# An antibody Fv against a Glomus cerebriforme protein

A leucine on one of the target's helices marked the site, with aspartates nearby on the same helix and β-strands alongside. The target was a putative restriction endonuclease domain-containing protein from Glomus cerebriforme, possibly just one domain of it. All structures and effects on binding described here were computed, and none was measured.

Target sequence: MPPLQPGEPDYPRVAPNFVVEIRSDSDSASRVHDKMLDWMIGGVDEAISIDPFTNIVKVYTRDLATNTVTCHEHHNCTRTTRIASQVLPGFVLSLYDILEV

Starting Fv: VH: DVQLQESGPSLVKPSQTLSLTCSVTGDSNGRLALSWIRKFPGNRLEYMGYVDYDDDTYYNPSLKSRISITRDTSKNQYYLDLNSVTTEDTATYYCANHNEFYWGQGTLVTVSA VL: DIVLTQSPATLSVTPGNSVSLSCRASQSVGYNLHWYQQKSHESPRLLIKYALILESGIPSRFRGRGRGTRFRLSINSVETEDFGMYFCQQSEDDNPTFGGGTKLEIK

Numbering runs sequentially along each chain and follows no antibody scheme. Binder residues are labelled VH or VL, and unlabelled residues belong to the target. Each variant was built on the incumbent, the best design up to that point, and compared with it.

## 1. VH Tyr53Ser / VL Leu52Ile

VH Tyr53, in CDR-H2, only grazed the target's Phe53, while VL Leu52, in CDR-L2, rested on Ile41. With both replaced, the variant was a better predicted binder and became the incumbent.

VH Ser53 made no lasting contact, but VL Ile52 reached Leu37 as well as Ile41. Elsewhere, VL Tyr31 gained packing against Asp38 and lost its backbone hydrogen bond to Asp34, while VH Arg31 lost its hydrogen bond to the Phe53 backbone and VH Glu100 left His75. Fuller coverage of the helix's hydrophobic face may explain the gain, though neither replacement was tested alone.

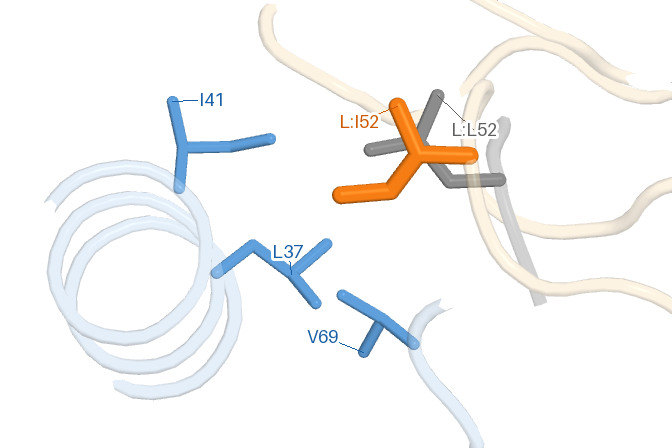
VL Leu52Ile with Leu37, Ile41 and Val69, showing the old side chain in gray, the new one in orange and target residues in blue. In every panel, a dashed line is a polar contact in that particular model; the text follows the consensus of the predictions, so the two can differ.

## 2. VH Ser28Pro/Asn29Asp

In CDR-H1, VH Ser28 had no stable partner and VH Asn29 brushed Asn76. Predicted binding was about the same, and the incumbent stayed. Neither new residue engaged the target, which probably left the added rigidity and charge with little to act on.

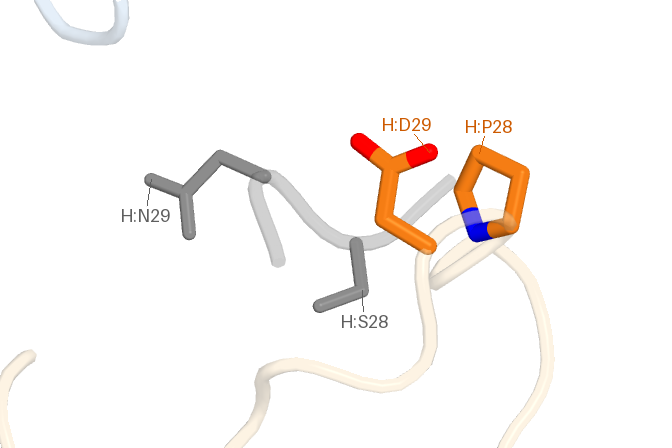
VH Ser28Pro/Asn29Asp, with the old binder laid onto the new pose and no target residue near enough to draw.

## 3. VH Asn29Asp

Here VH Asn29, with its faint touch on Asn76, was replaced alone. Computed binding hardly moved, so the replacement was not kept. The aspartate found no steady partner, suggesting that the contact with Asn76 had contributed little.

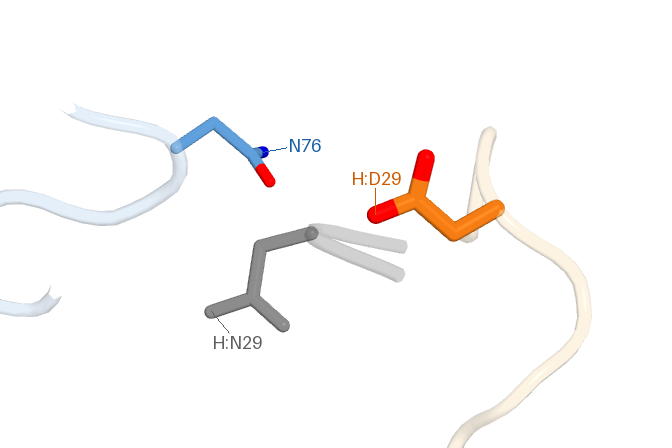
VH Asn29Asp near Asn76, with the old binder laid onto the new pose.

## 4. VL Leu54Arg

VL Leu54, in CDR-L2, lay in light contact with Thr68 and Val69 on a target strand. Arginine was predicted to destabilize the complex and was dropped.

It nevertheless formed a salt bridge with Asp63 and a hydrogen bond to Thr68, so the contacts alone did not explain the loss. Exposed polar pairings may not repay the cost of desolvating and ordering a long, charged side chain.

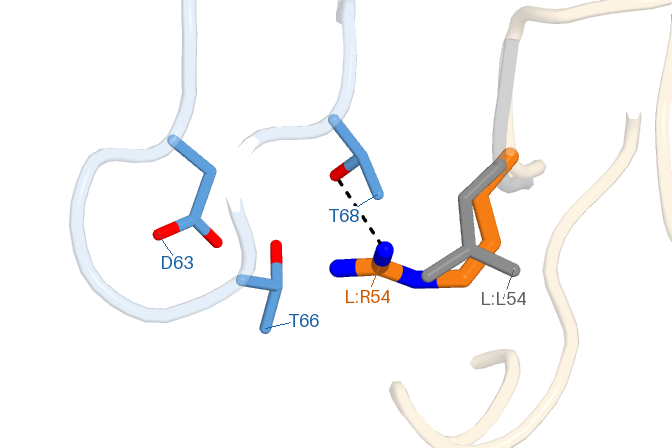
VL Leu54Arg with Asp63, Thr66 and Thr68.

## 5. VL Ser91Thr

VL Ser91, in CDR-L3, made no consistent contact with the target. Computed binding went up with threonine, and this variant became the incumbent. The new residue had no steady target contact either. Its β-branched side chain may have steadied the neighbouring loops, but the contacts offered no direct explanation.

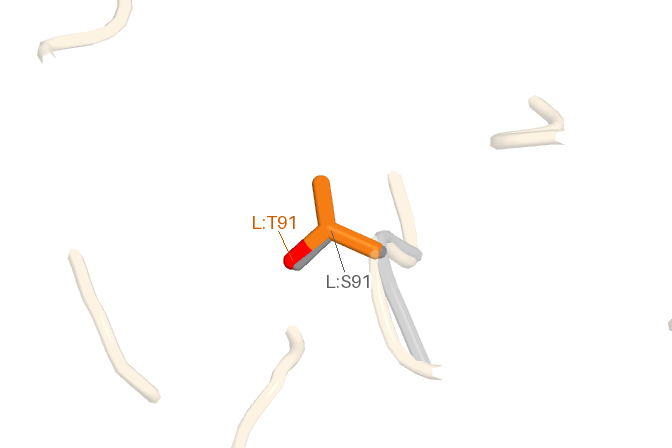
VL Ser91Thr, with the old binder laid onto the new pose and no target residue within drawing range.

## 6. VL Tyr31Val/Ile53Ala

VL Tyr31, in CDR-L1, lay along Asp34, Leu37, Asp38 and Ile41 and hydrogen-bonded to Asp38. VL Ile53, in CDR-L2, nestled against Leu37, Tyr60, Thr70 and Cys71. Predicted binding was far weaker after the double replacement, and the incumbent stood.

The variant could not be placed reliably on the target. Shrinking both side chains presumably removed much of the packing around Leu37, along with the hydrogen-bonding hydroxyl, but the loss could not be divided between them.

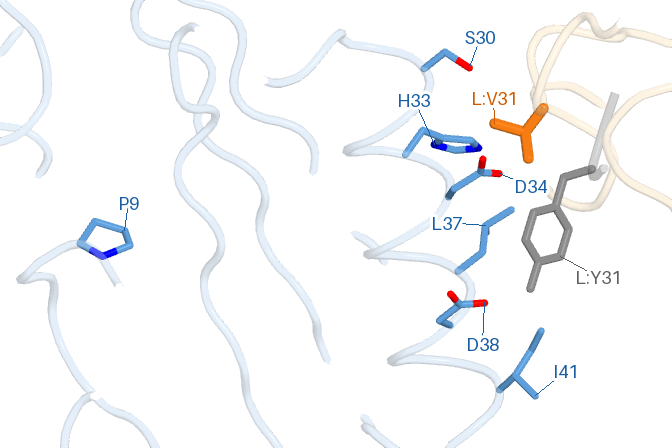
VL Tyr31Val with nearby target residues, including Asp34, Leu37, Asp38 and Ile41.

## 7. VL Ile52Phe

VL Ile52 covered Leu37 and Ile41, a helical turn apart. Phenylalanine made a much poorer predicted binder and was discarded. No trustworthy bound arrangement emerged. Since both leucine and isoleucine had been accommodated here, the likely problem was a ring too large and rigid for the space against the helix.

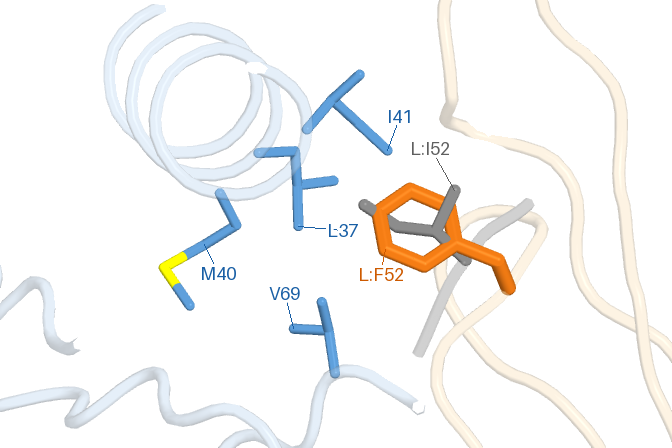
VL Ile52Phe with Leu37, Met40, Ile41 and Val69.

## 8. VL Ile53Tyr

VL Ile53 sat between Leu37 on the helix and Tyr60, Thr70 and Cys71 on the strands. Tyrosine was expected to hurt binding severely, so isoleucine remained. The model gave no dependable pose from which to read new contacts. This largely nonpolar recess probably lacked room for an aromatic ring and its hydroxyl.

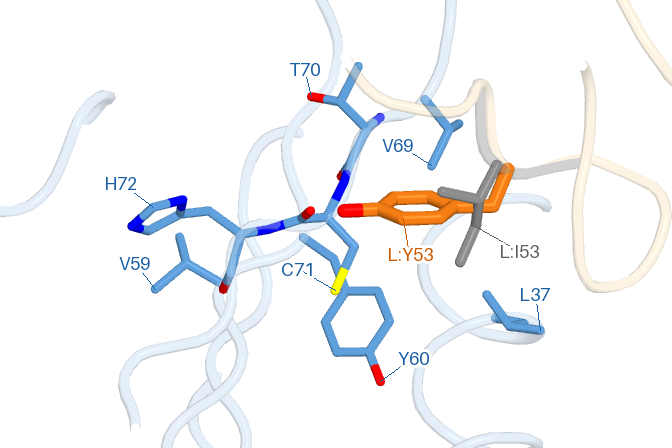
VL Ile53Tyr, laid onto the earlier design's pose, with target residues including Leu37, Tyr60, Thr70 and Cys71.

## 9. VL Ile53Tyr/Leu54Arg

In the incumbent, VL Ile53 occupied that same recess, and the backbone of VL Leu54 now hydrogen-bonded to the backbone of Val69. Computed binding fell steeply, and the pair was rejected. The variant had no convincing placement on the target. Each replacement had been unfavorable alone, and the tyrosine by itself could account for a loss this large.

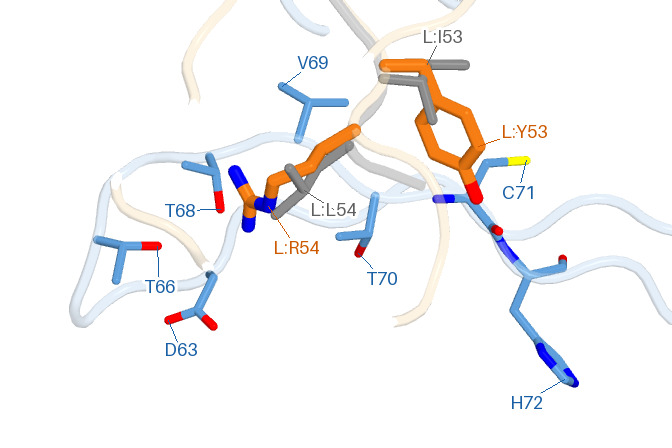
VL Ile53Tyr/Leu54Arg, laid onto the earlier design's pose, with target residues including Asp63, Thr68, Val69 and Cys71.

## 10. VL Ile53Leu

This replacement swapped VL Ile53, in contact with Leu37, Tyr60, Thr70 and Cys71, for its isomer. Leucine was predicted to stabilize the complex, and the variant took over as incumbent.

VL Leu53 kept Leu37, Tyr60 and Cys71 and exchanged Thr70 for Val69. Moving the branch one carbon farther from the backbone may have fitted the recess better without adding the bulk of tyrosine.

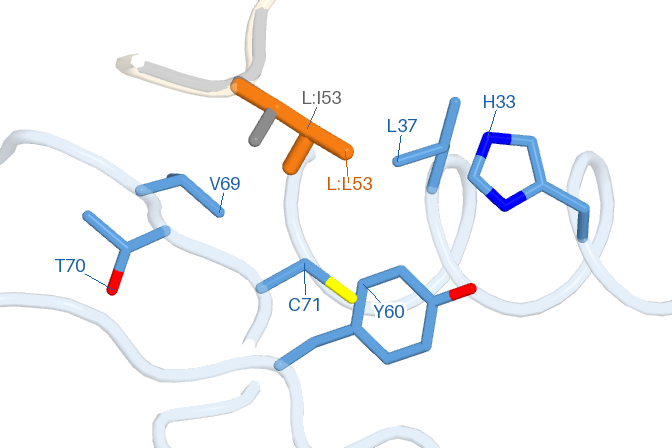
VL Ile53Leu with His33, Leu37, Tyr60, Val69, Thr70 and Cys71.

## 11. VH Asn29Asp/Gly30Asn

Neither VH Asn29 nor VH Gly30, both in CDR-H1, held a contact with the target in the incumbent. The variant was a comparable predicted binder and was not adopted. The new side chains were just as unengaged, consistent with this part of the loop lying outside the interface.

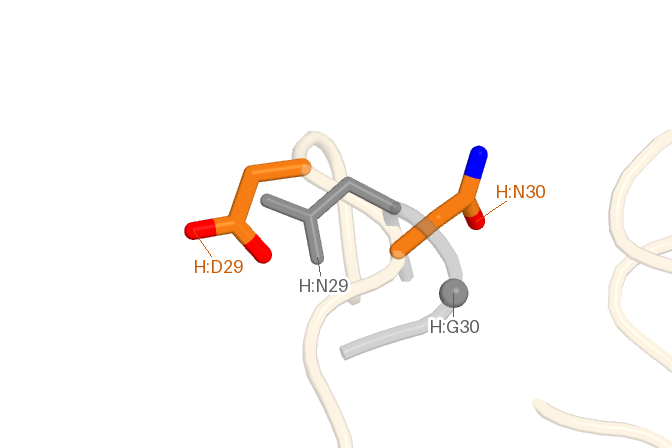
VH Asn29Asp/Gly30Asn, with no target residue close enough to show.

## 12. VH Asn99Ser

VH Asn99 sat in CDR-H3, often an antibody's main binding loop, but had no regular target partner. Serine left predicted binding essentially unchanged, and the incumbent was retained. It made no steady contact either, so exchanging one small polar residue for another probably altered little that the target encountered.

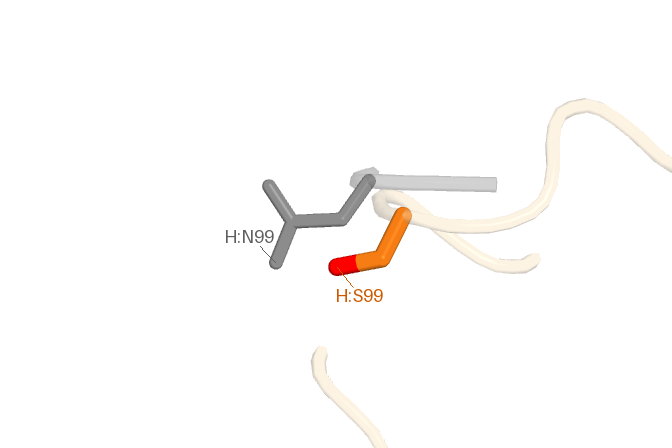
VH Asn99Ser, with no target residue near enough to draw.

## 13. VH Leu34Val / VL Asn95Pro

VH Leu34, in CDR-H1, and VL Asn95, in CDR-L3, both lacked persistent target contacts. Together the replacements were expected neither to help nor to hurt appreciably, and they were not carried forward. Neither new residue took hold of the target, and any change in loop shape apparently mattered little.

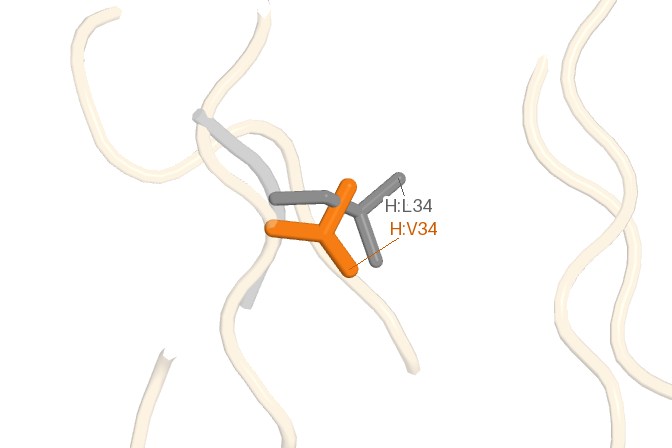
VH Leu34Val, with no target residue within drawing range.

## 14. VH Gly30Asn

VH Gly30, which had no stable contact with the target, was now replaced alone. Computed binding stayed roughly level, leaving the incumbent in place. The asparagine gained no partner, in keeping with the other neutral replacements in this loop.

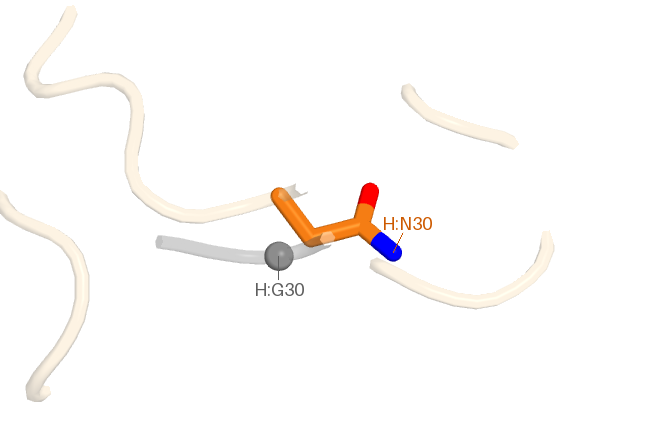
VH Gly30Asn, with no target residue close enough to appear.

## 15. VL Tyr31Arg/Ile52Val

VL Tyr31 spanned Asp34, Leu37, Asp38 and Ile41, with its hydrogen bond to Asp38, and VL Ile52 shared Leu37 and Ile41. The variant was predicted to destabilize the complex greatly and was set aside.

No credible pose was found. Arginine might seem suited to the aspartates, but it probably could not reproduce the ring's broad packing, and valine offered less hydrophobic surface than isoleucine. Neither was tested alone, so either or both could have been responsible.

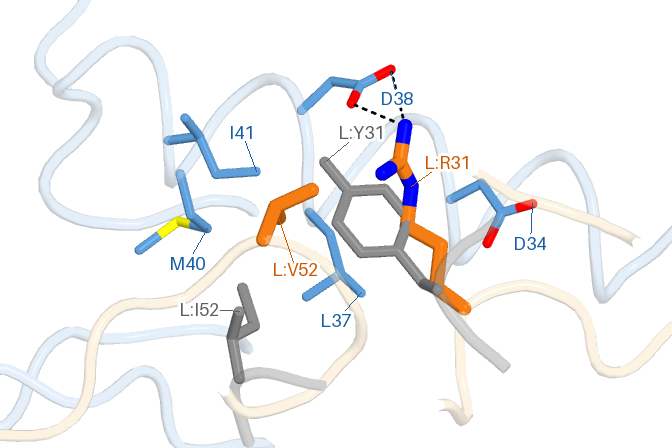
VL Tyr31Arg/Ile52Val with Asp34, Leu37, Asp38, Met40 and Ile41.

## 16. VL Leu53Tyr/Leu54Phe

VL Leu53 contacted Leu37, Tyr60, Val69 and Cys71, while VL Leu54 leaned on Thr68 and made the backbone hydrogen bond with Val69. With aromatics at both positions, predicted binding was much weaker, and both leucines stayed.

The binder's position on the target became uncertain, as in every variant with tyrosine at VL 53. Crowding in the recess was again the likely cause, leaving the phenylalanine's own effect unknown.

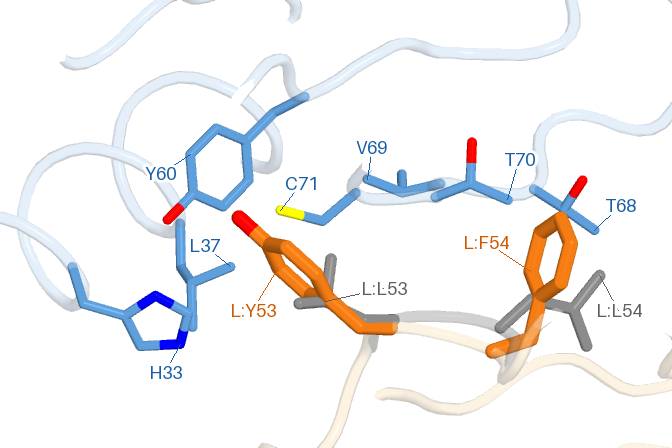
VL Leu53Tyr/Leu54Phe, laid onto the earlier design's pose, with target residues including Leu37, Tyr60, Thr68 and Val69.

## The resulting design

The best design was variant 10, carrying VH Tyr53Ser and VL Leu52Ile/Ile53Leu/Ser91Thr. It was a far better predicted binder than the starting Fv, although its modelled interface was only moderately confident.

Final Fv: VH: DVQLQESGPSLVKPSQTLSLTCSVTGDSNGRLALSWIRKFPGNRLEYMGYVDSDDDTYYNPSLKSRISITRDTSKNQYYLDLNSVTTEDTATYYCANHNEFYWGQGTLVTVSA VL: DIVLTQSPATLSVTPGNSVSLSCRASQSVGYNLHWYQQKSHESPRLLIKYAILLESGIPSRFRGRGRGTRFRLSINSVETEDFGMYFCQQTEDDNPTFGGGTKLEIK

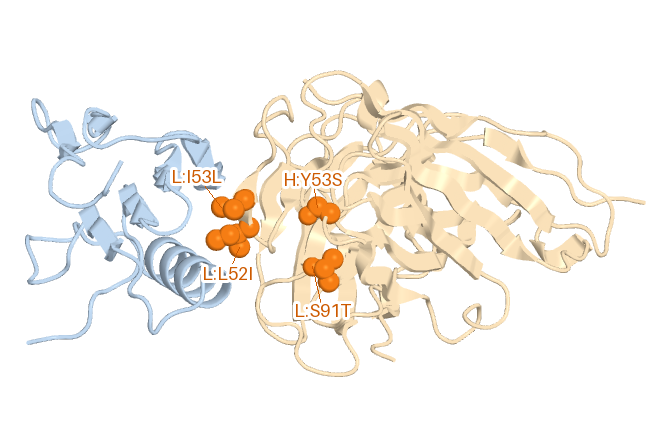
The whole final complex, with the target in pale blue, the binder in pale orange and side chains that differ from the start as orange spheres.

## What the target wants from a binder

VL carried the modelled interface, centred on Leu37. The predictions favored medium-sized aliphatic side chains there: leucine at VL 53 between helix and strands, and isoleucine at VL 52 over Leu37 and Ile41, although the latter was introduced only alongside a VH replacement. They also favored keeping VL Tyr31 along the helix and bonded to Asp38, with the caveat that it was never replaced alone.

Around this core, VL Leu54 met Thr68 and the Val69 backbone, and VL Tyr50 rested on His33. In the framework, VL Arg67 formed a salt bridge with Asp38, VL Ser60 touched Thr66, and VL Arg63 touched Asn67. Threonine was preferred at VL 91 without a steady contact of its own.

The predictions disfavored phenylalanine at VL 52, tyrosine at VL 53, shrinking VL 31 and VL 53 together, and arginine at VL 54 despite its salt bridge. Replacements tried in CDR-H1 and CDR-H3 made little computed difference.